# Varying a minibinder against attacin

The target is attacin from Bombyx mori.

Target sequence: QAGSFTVNSDGTSGAALKVPLTGNDKNVLSAIGSADFNDRHKLSAASAGLALDNVNGHGLSLTGTRIPGFGEQLGVAGKVNLFHNNNHDLSAKAFAIRNSPSAIPNAPNFNTLGGGVDYMFKQKVGASLSAAHSDVINRNDYSAGGKLNLFRSPSSSLDFNAGFKKFDTPFYRSSWEPNVGFSFSKFF

Starting binder sequence: NILPDMTNDEFLDRFRRIFRRMIRFAERRAAQGSRLFARLARFFRGVEGPLMPRIRGLFDLADALA

Predicted structure:
């Protein structure tokens, strides 16, 4: 089992849990769940789903998410490990999300498609890039991030995260918004 | 560099020591005029001090679920 808790400099936080259900020496199926909280400590998203993980680092997941004030999402995501040795780990990911903005009057459903890459050096320092496009609303989202493992044990870890995010619509372009955070993980 | 397994108290103590070093670094940079590091120092102090009991509680809950 694994659980994590993250706190961010913008006041947001989140928790996630992953529990193995079944598997063999090649593939493990897990239940996954998460909850995110805004800077007022109120729930901003809750998710539940299934994840299938391969021993070589590939993965597939299906999640449902509820976002108070917005609506629901159904998402599928995949990951492939492109390269792995003693020092380097490189993966690519892709995802598709069907958005149902049920809390917003007259808002149509729309799709978000995206992907990214993740790199890790010696399980100590990581970097990531991602981008996504939402149709109908014509919104693009971009992120770049870094991770530093501060320490770890067989049952726990502490990581420092830093990153930048921006979004664009036809009528507005955000600045790159920095954020830092810490993730506390327990493996039980 | 995997440490031996540790109790929740030992984990939080190591976390506190790391945060204190990070706070000292950020406050030195803030004294040199950096507004960014002044804001980071405030964030680090907020995690190191007031949030510690909540993190401990979550780790204790995880142990109870195991």
């Amino acid at each position: 089992q694994a659980g994590s808790f993250t706190v961010n400099s913008d006041g947001t936080s989140g928790a996630a849990l992953k529990v193995p259900l079944t598997g063999n020496d090649k593939n493990v199926l897990s239940a996954i769940g998460s909850a995110d909280f805004n800077d007022r400590h109120k729930l901003s998203a809750a998710s539940a789903g299934l994840a299938l993980d391969n021993v070589n680092g590939h993965g597939l997941s299906l999640t449902g998410t509820r976002i108070p004030g917005f609506g629901e999402q159904l998402g599928v995501a995949g990951k492939v490990n492109l390269f792995h040795n003693n020092n380097h780990d490189l993966s690519a990911k892709a995802f598709a999300i069907r958005n149902s903005p049920s809390a917003i009057p007259n808002a149509p459903n729309f799709n978000t498609l995206g992907g990214g890459v993740d790199y890790m050096f010696k399980q100590k320092v990581g970097a990531s890039l991602s981008a996504a496009h939402s149709d109908v609303i014509n919104r693009n989202d971009y992120s770049a991030g870094g991770k530093l493992n501060l320490f770890r044990s067989p049952s726990s870890s502490l990581d420092f995260n830093a990153g930048f995010k921006k979004f664009d619509t036809p009528f507005y372009r955000s600045s790159w918004e920095p954020n830092v955070g810490f993730s506390f993980s327990k493996f039980f | 560099n995997i440490l031996p397994d540790m109790t929740n108290d030992e984990f939080l103590d190591r976390f506190r020591r790391i945060f204190r070093r990070m706070i000292r670094f950020a406050e030195r940079r803030a004294a040199q005029g950096s507004r960014l590091f002044a804001r980071l120092a405030r964030f680090f102090r907020g995690v190191e001090g007031p949030l510690m009991p909540r993190i401990r509680g979550l780790f204790d809950l995880a142990d109870a679920l195991a």

Every structure and binding outcome here comes from prediction, with nothing measured at the bench.

Step 1. I2S, in the binder's N-terminal loop, reduces predicted binding. Serine replaces a branched hydrophobic side chain with a small polar one. Neither version can be placed reliably on the target, so there are no contacts to explain the difference. The starting design remains the incumbent, the best design so far.

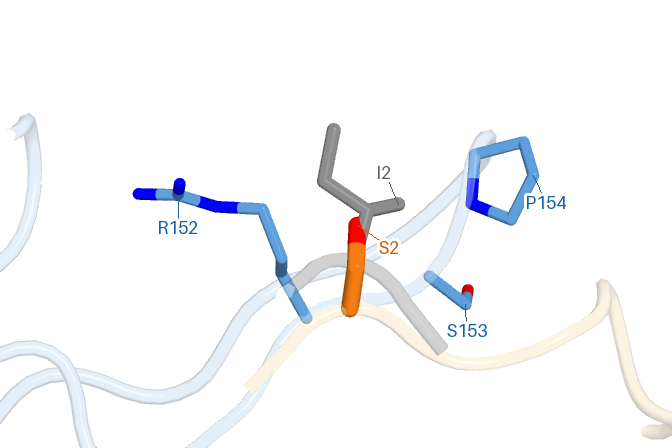
I2S near target R152, S153 and P154, with the old side chain in gray, the new one in orange and target residues in blue. These views use one predicted model apiece and draw its polar contacts as dashes; only those that persist from model to model count as bonds in the text.

Step 2. F19L, in the binder's first helix, greatly improves predicted binding. The previously uncertain complex now takes a definite arrangement, with binder L19 resting against F182 on a target strand. Both side chains are hydrophobic, so the smaller leucine may simply fit better, although there is no reliable earlier structure for comparison. The F19L variant becomes the incumbent.

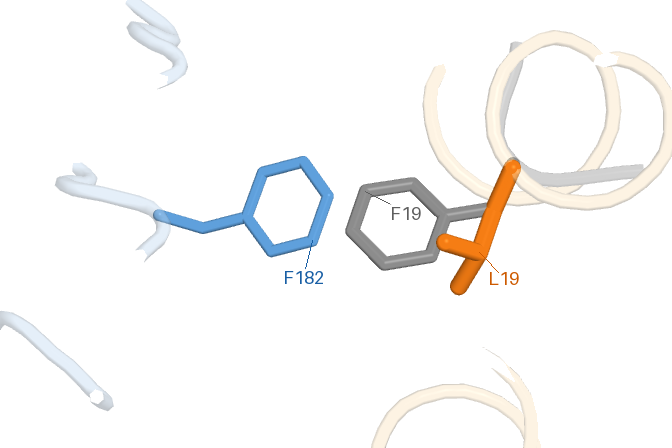
F19L with target F182.

Step 3. I55S, in the second helix, is predicted to destabilize the complex severely. Binder I55 lies against target F184, and serine still reaches that ring, but it offers far less nonpolar surface. Poorer hydrophobic packing is the likely cost, despite new contacts elsewhere with target S4, F5 and S155. Isoleucine stays.

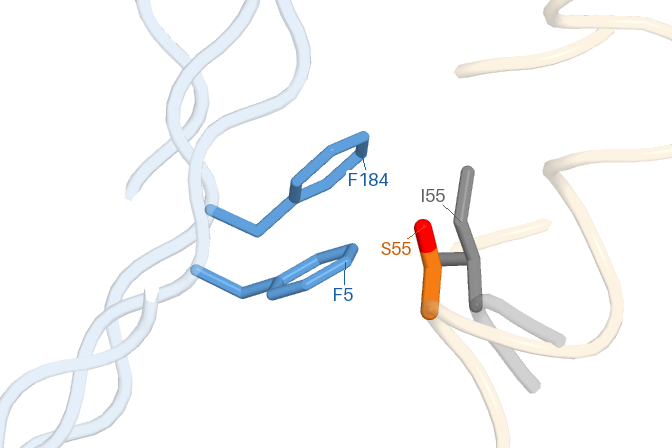
I55S with target F5 and F184.

Step 4. D5S comes out far behind in the prediction. From the binder's N-terminal loop, D5 hydrogen bonds to target S153 and S155, including the backbone of S155, and leans on P154. The shorter, uncharged serine only grazes S153 and P154, and binder I2 also loses touch with P154. The missing hydrogen bonds plausibly loosen the loop in this design, and the mutation is dropped.

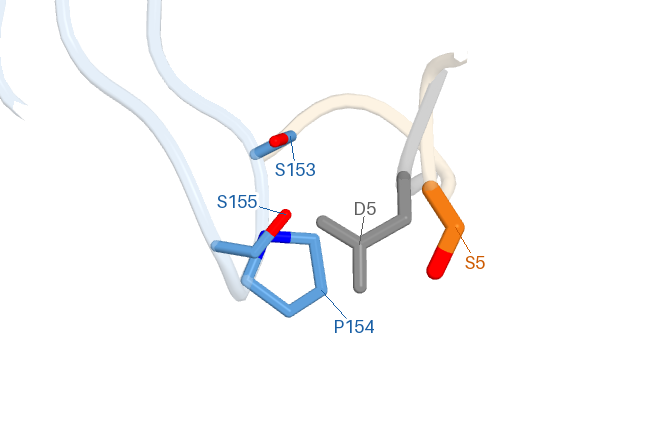
D5S with target S153, P154 and S155.

Step 5. With L3E, the modelled interaction gets weaker. This binder loop residue keeps its backbone hydrogen bond to the backbone of target R152, but the packing of leucine against target F151 disappears. A charged glutamate is a poor partner for an aromatic face, which suggests that the side chain matters alongside the backbone pairing. The incumbent keeps L3.

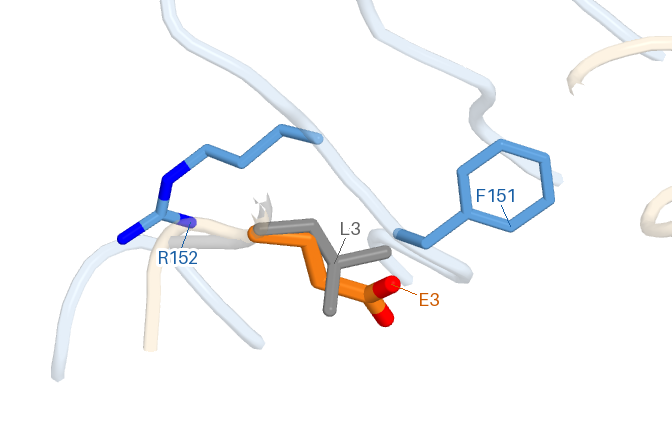
L3E with target F151 and R152.

Step 6. L36P leaves predicted binding essentially unchanged. The position is in the binder's second helix, and neither residue makes lasting contact with the target. Proline often disrupts helices, but it may be tolerated here because it falls early in this one. The mutation is not carried forward.

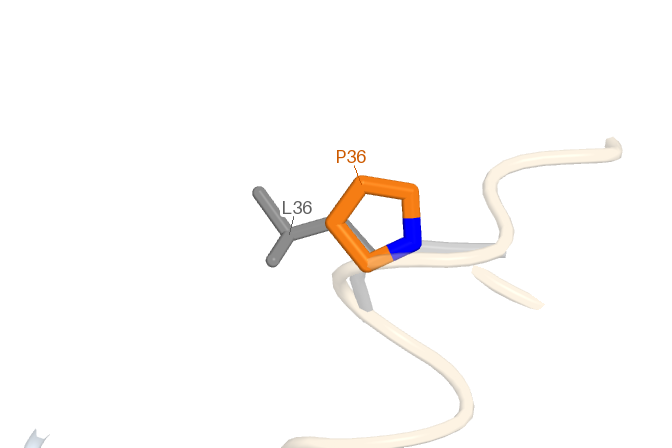
L36P, with no target residue near enough to be drawn.

Step 7. G46R/L51E, a pair in the second helix, has a positive predicted effect. Binder G46 had no stable partner, whereas arginine reaches out to hydrogen bond with the backbone of target S9. Binder L51 only brushed target V7, whereas glutamate hydrogen bonds to target H41. Elsewhere, binder R54 gains a hydrogen bond to target S13, and binder A62 meets target F188. Long polar side chains seem to suit the target loops holding S9 and H41, though neither mutation can be credited alone. Both join the incumbent.

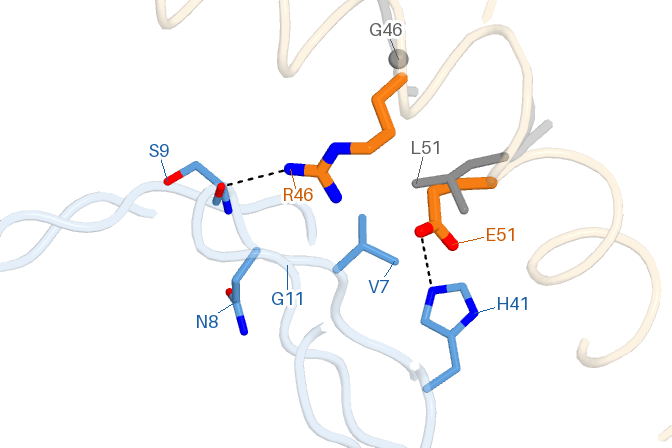
G46R/L51E with target V7, N8, S9, G11 and H41.

Step 8. A62M, late in the second helix, comes out about level in the prediction. Alanine already touches target F188, and the longer methionine extends to target G3 and K186 as well. Meanwhile, binder I18 loses contact with target L150. The extra reach brings no clear net benefit, so alanine stays.

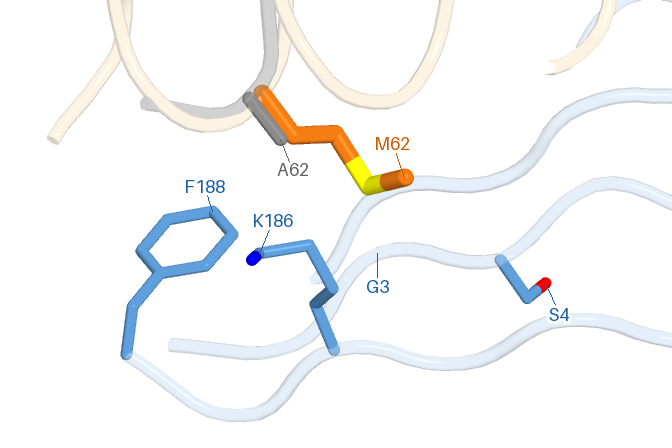
A62M with target G3, S4, K186 and F188.

Step 9. L58F is predicted to stabilize the complex. Leucine at this second-helix position contacts target F5, while phenylalanine spreads across target G3, S4, F5, F184 and K186. A broad ring probably covers these strands better, particularly where glycine leaves room. Binder L65 also gains contact with target F188, although the salt bridge from binder D63 to target K186 is lost. L58F is added to the incumbent.

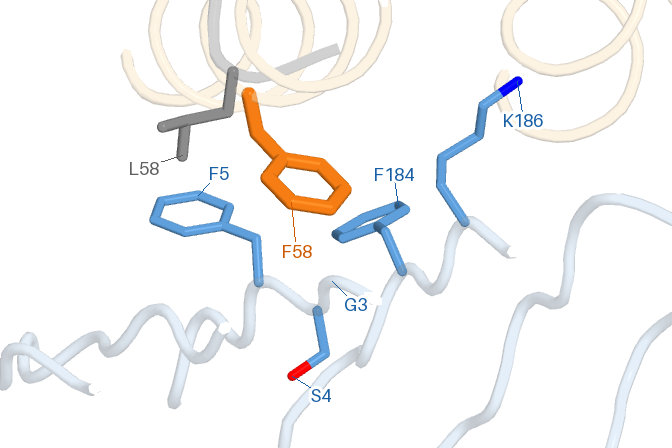
L58F with target G3, S4, F5, F184 and K186.

Step 10. The predicted effect of L40A is roughly neutral. Leucine in the binder's second helix rests on target V180, and alanine is too short to maintain any target contact. That bit of hydrophobic packing appears to contribute little. The incumbent is retained, with L40.

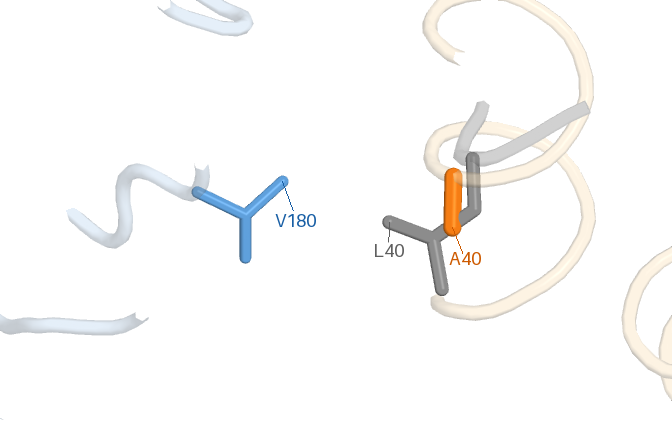
L40A with target V180.

Step 11. I55W sharply reduces predicted binding. Tryptophan keeps the contacts of isoleucine with target F5 and F184 and adds V7, L158, F182 and S183. However, binder F15 comes away from target F184, and binder E51 and R54 both lose their hold on target H41. The bulky ring seems to gain its contacts by displacing other parts of the interface. Together with I55S, this suggests a site suited to a medium-sized hydrophobic residue, and I55 stays.

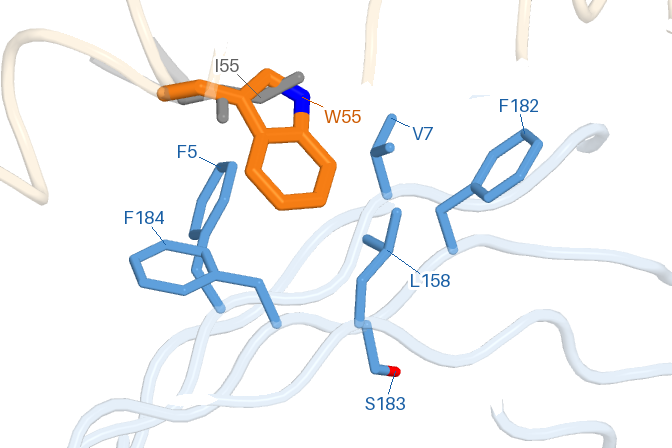
I55W with target F5, V7, L158, F182, S183 and F184.

Step 12. With A62L, the modelled interaction is about as strong as before. Like methionine, leucine touches target G3, K186 and F188. The salt bridge from binder D63 to target K186 returns, but binder F58 loses target F184 and K186, so the gains and losses may cancel. The incumbent keeps alanine.

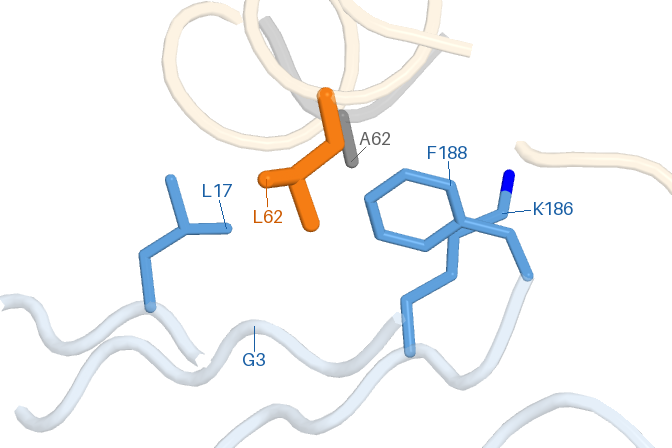
A62L with target G3, L17, K186 and F188.

Step 13. D5S/M6L makes little difference to predicted binding. Serine again gives up the hydrogen bonds from the binder's loop to target S153 and S155. Next door, leucine keeps the contact of methionine with target F151 and adds S153. Leucine might offset the large penalty seen for D5S in step 4, but the incumbent has also changed since then and may depend less on this loop. Without M6L alone, the two explanations cannot be separated. Neither mutation is kept.

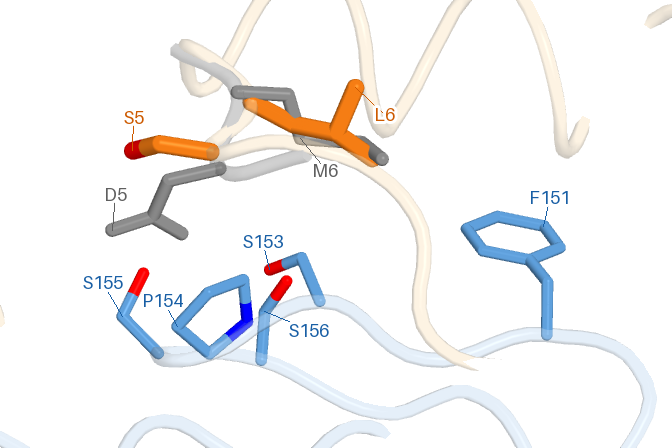
D5S/M6L with target F151, S153, P154, S155 and S156.

Step 14. M6F/F15M comes out behind in the prediction. In the binder's loop, phenylalanine retains target F151 and adds S153, while nearby binder I2 loses target R152, S153 and P154. In the first helix, methionine at position 15 keeps target L158 and F184 but trades F182 for F151. Either a shifted loop or the loss of aromatic packing could be responsible, and the pair is set aside.

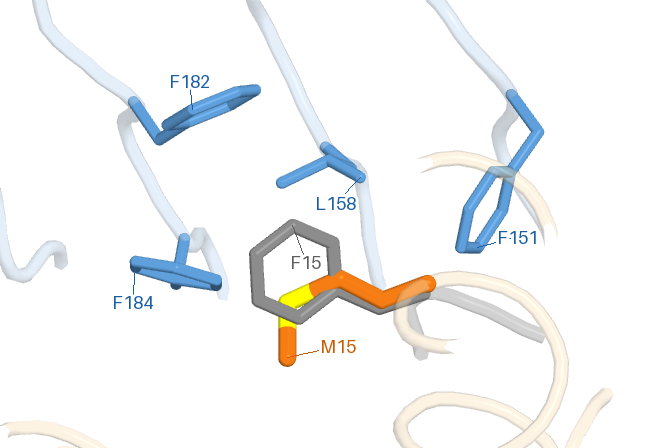
F15M with target F151, L158, F182 and F184.

Step 15. L40W neither stabilizes nor destabilizes the predicted complex appreciably. Tryptophan holds on to target V180 and also reaches F160, while binder R46 loses a hydrogen bond to the backbone of target N8 and binder A62 parts from target F188. Since alanine, leucine and tryptophan all fare alike, size seems to matter little at this position. The incumbent stands.

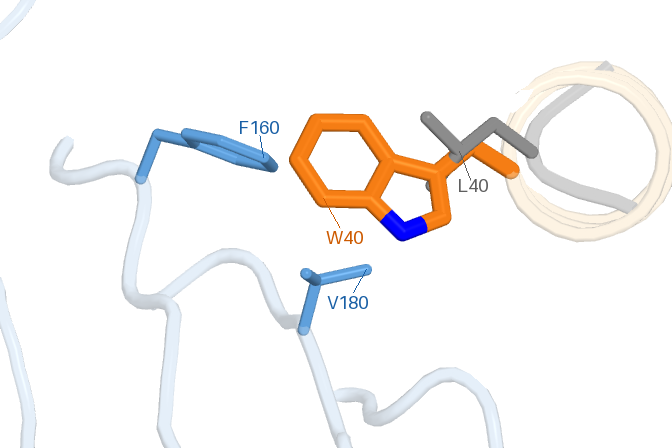
L40W with target F160 and V180.

Step 16. After F15Y, predicted binding is about the same. Tyrosine in the binder's first helix sits against target L158, F182 and F184, just as phenylalanine does. The shared ring presumably does the work, and the added hydroxyl shows no hydrogen bond to the target. New contacts elsewhere with target V7 and S153 bring no clear advantage, and F15 stays.

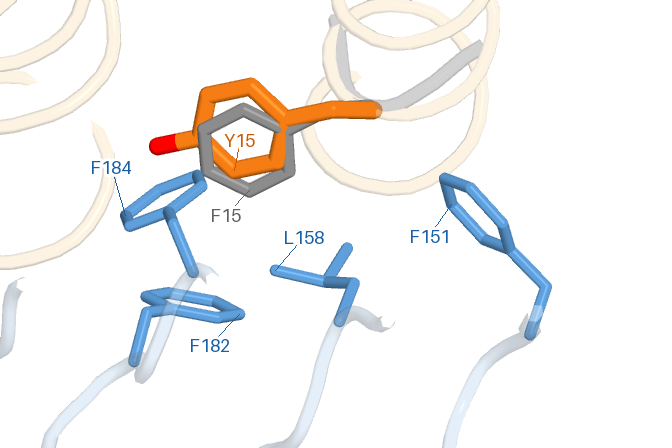
F15Y with target F151, L158, F182 and F184.

The best design overall is the incumbent from step 9, which carries F19L/G46R/L51E/L58F. It comes out far ahead of the start in the prediction, and its interface is modelled with confidence.

Final binder sequence: NILPDMTNDEFLDRFRRILRRMIRFAERRAAQGSRLFARLARFFRRVEGPEMPRIRGFFDLADALA

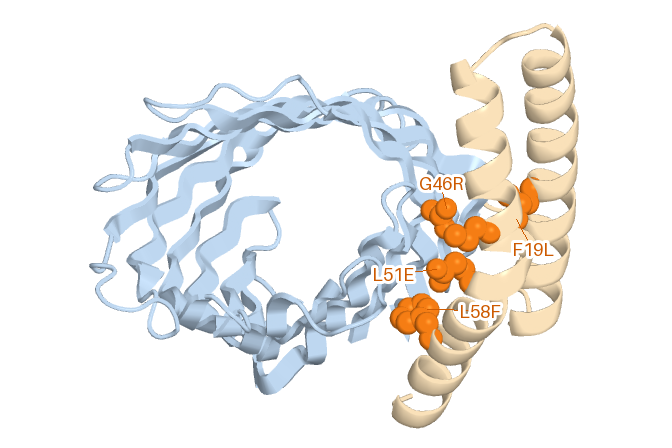
The whole final complex, with the target in pale blue, the binder in pale orange and side chains that differ from the start as orange spheres.

Against attacin, the predictions favor a binder that covers the phenylalanine-rich strands with hydrophobic side chains of well-matched size. Binder F11, F15, L19, M22, F43, F44, I55, F58 and F59 form much of this surface, over target F5, F151, L158, F160, F182 and F184. Among the positions varied, the preferences are leucine over phenylalanine at 19, phenylalanine over leucine at 58, isoleucine at 55, and either phenylalanine or tyrosine at 15.

Around that core, the predictions favor polar partners for the target's loops. Binder R46 and E51, assessed only as a pair, hydrogen bond to the backbone of target N8 and S9 and to target H41, respectively. In the binder's N-terminal loop, I2 lies along target R152 to P154, L3 covers target F151, and D5 hydrogen bonds to target S153 and S155, although D5 is dispensable in one combination.

The changes to avoid are a small polar or very bulky residue at binder position 55, serine at 2, glutamate at 3, D5S on its own, and the M6F/F15M pair. Larger side chains at binder positions 40 and 62 touch more of the target without improving predicted binding, so a new contact is best judged together with what the rest of the interface gives up.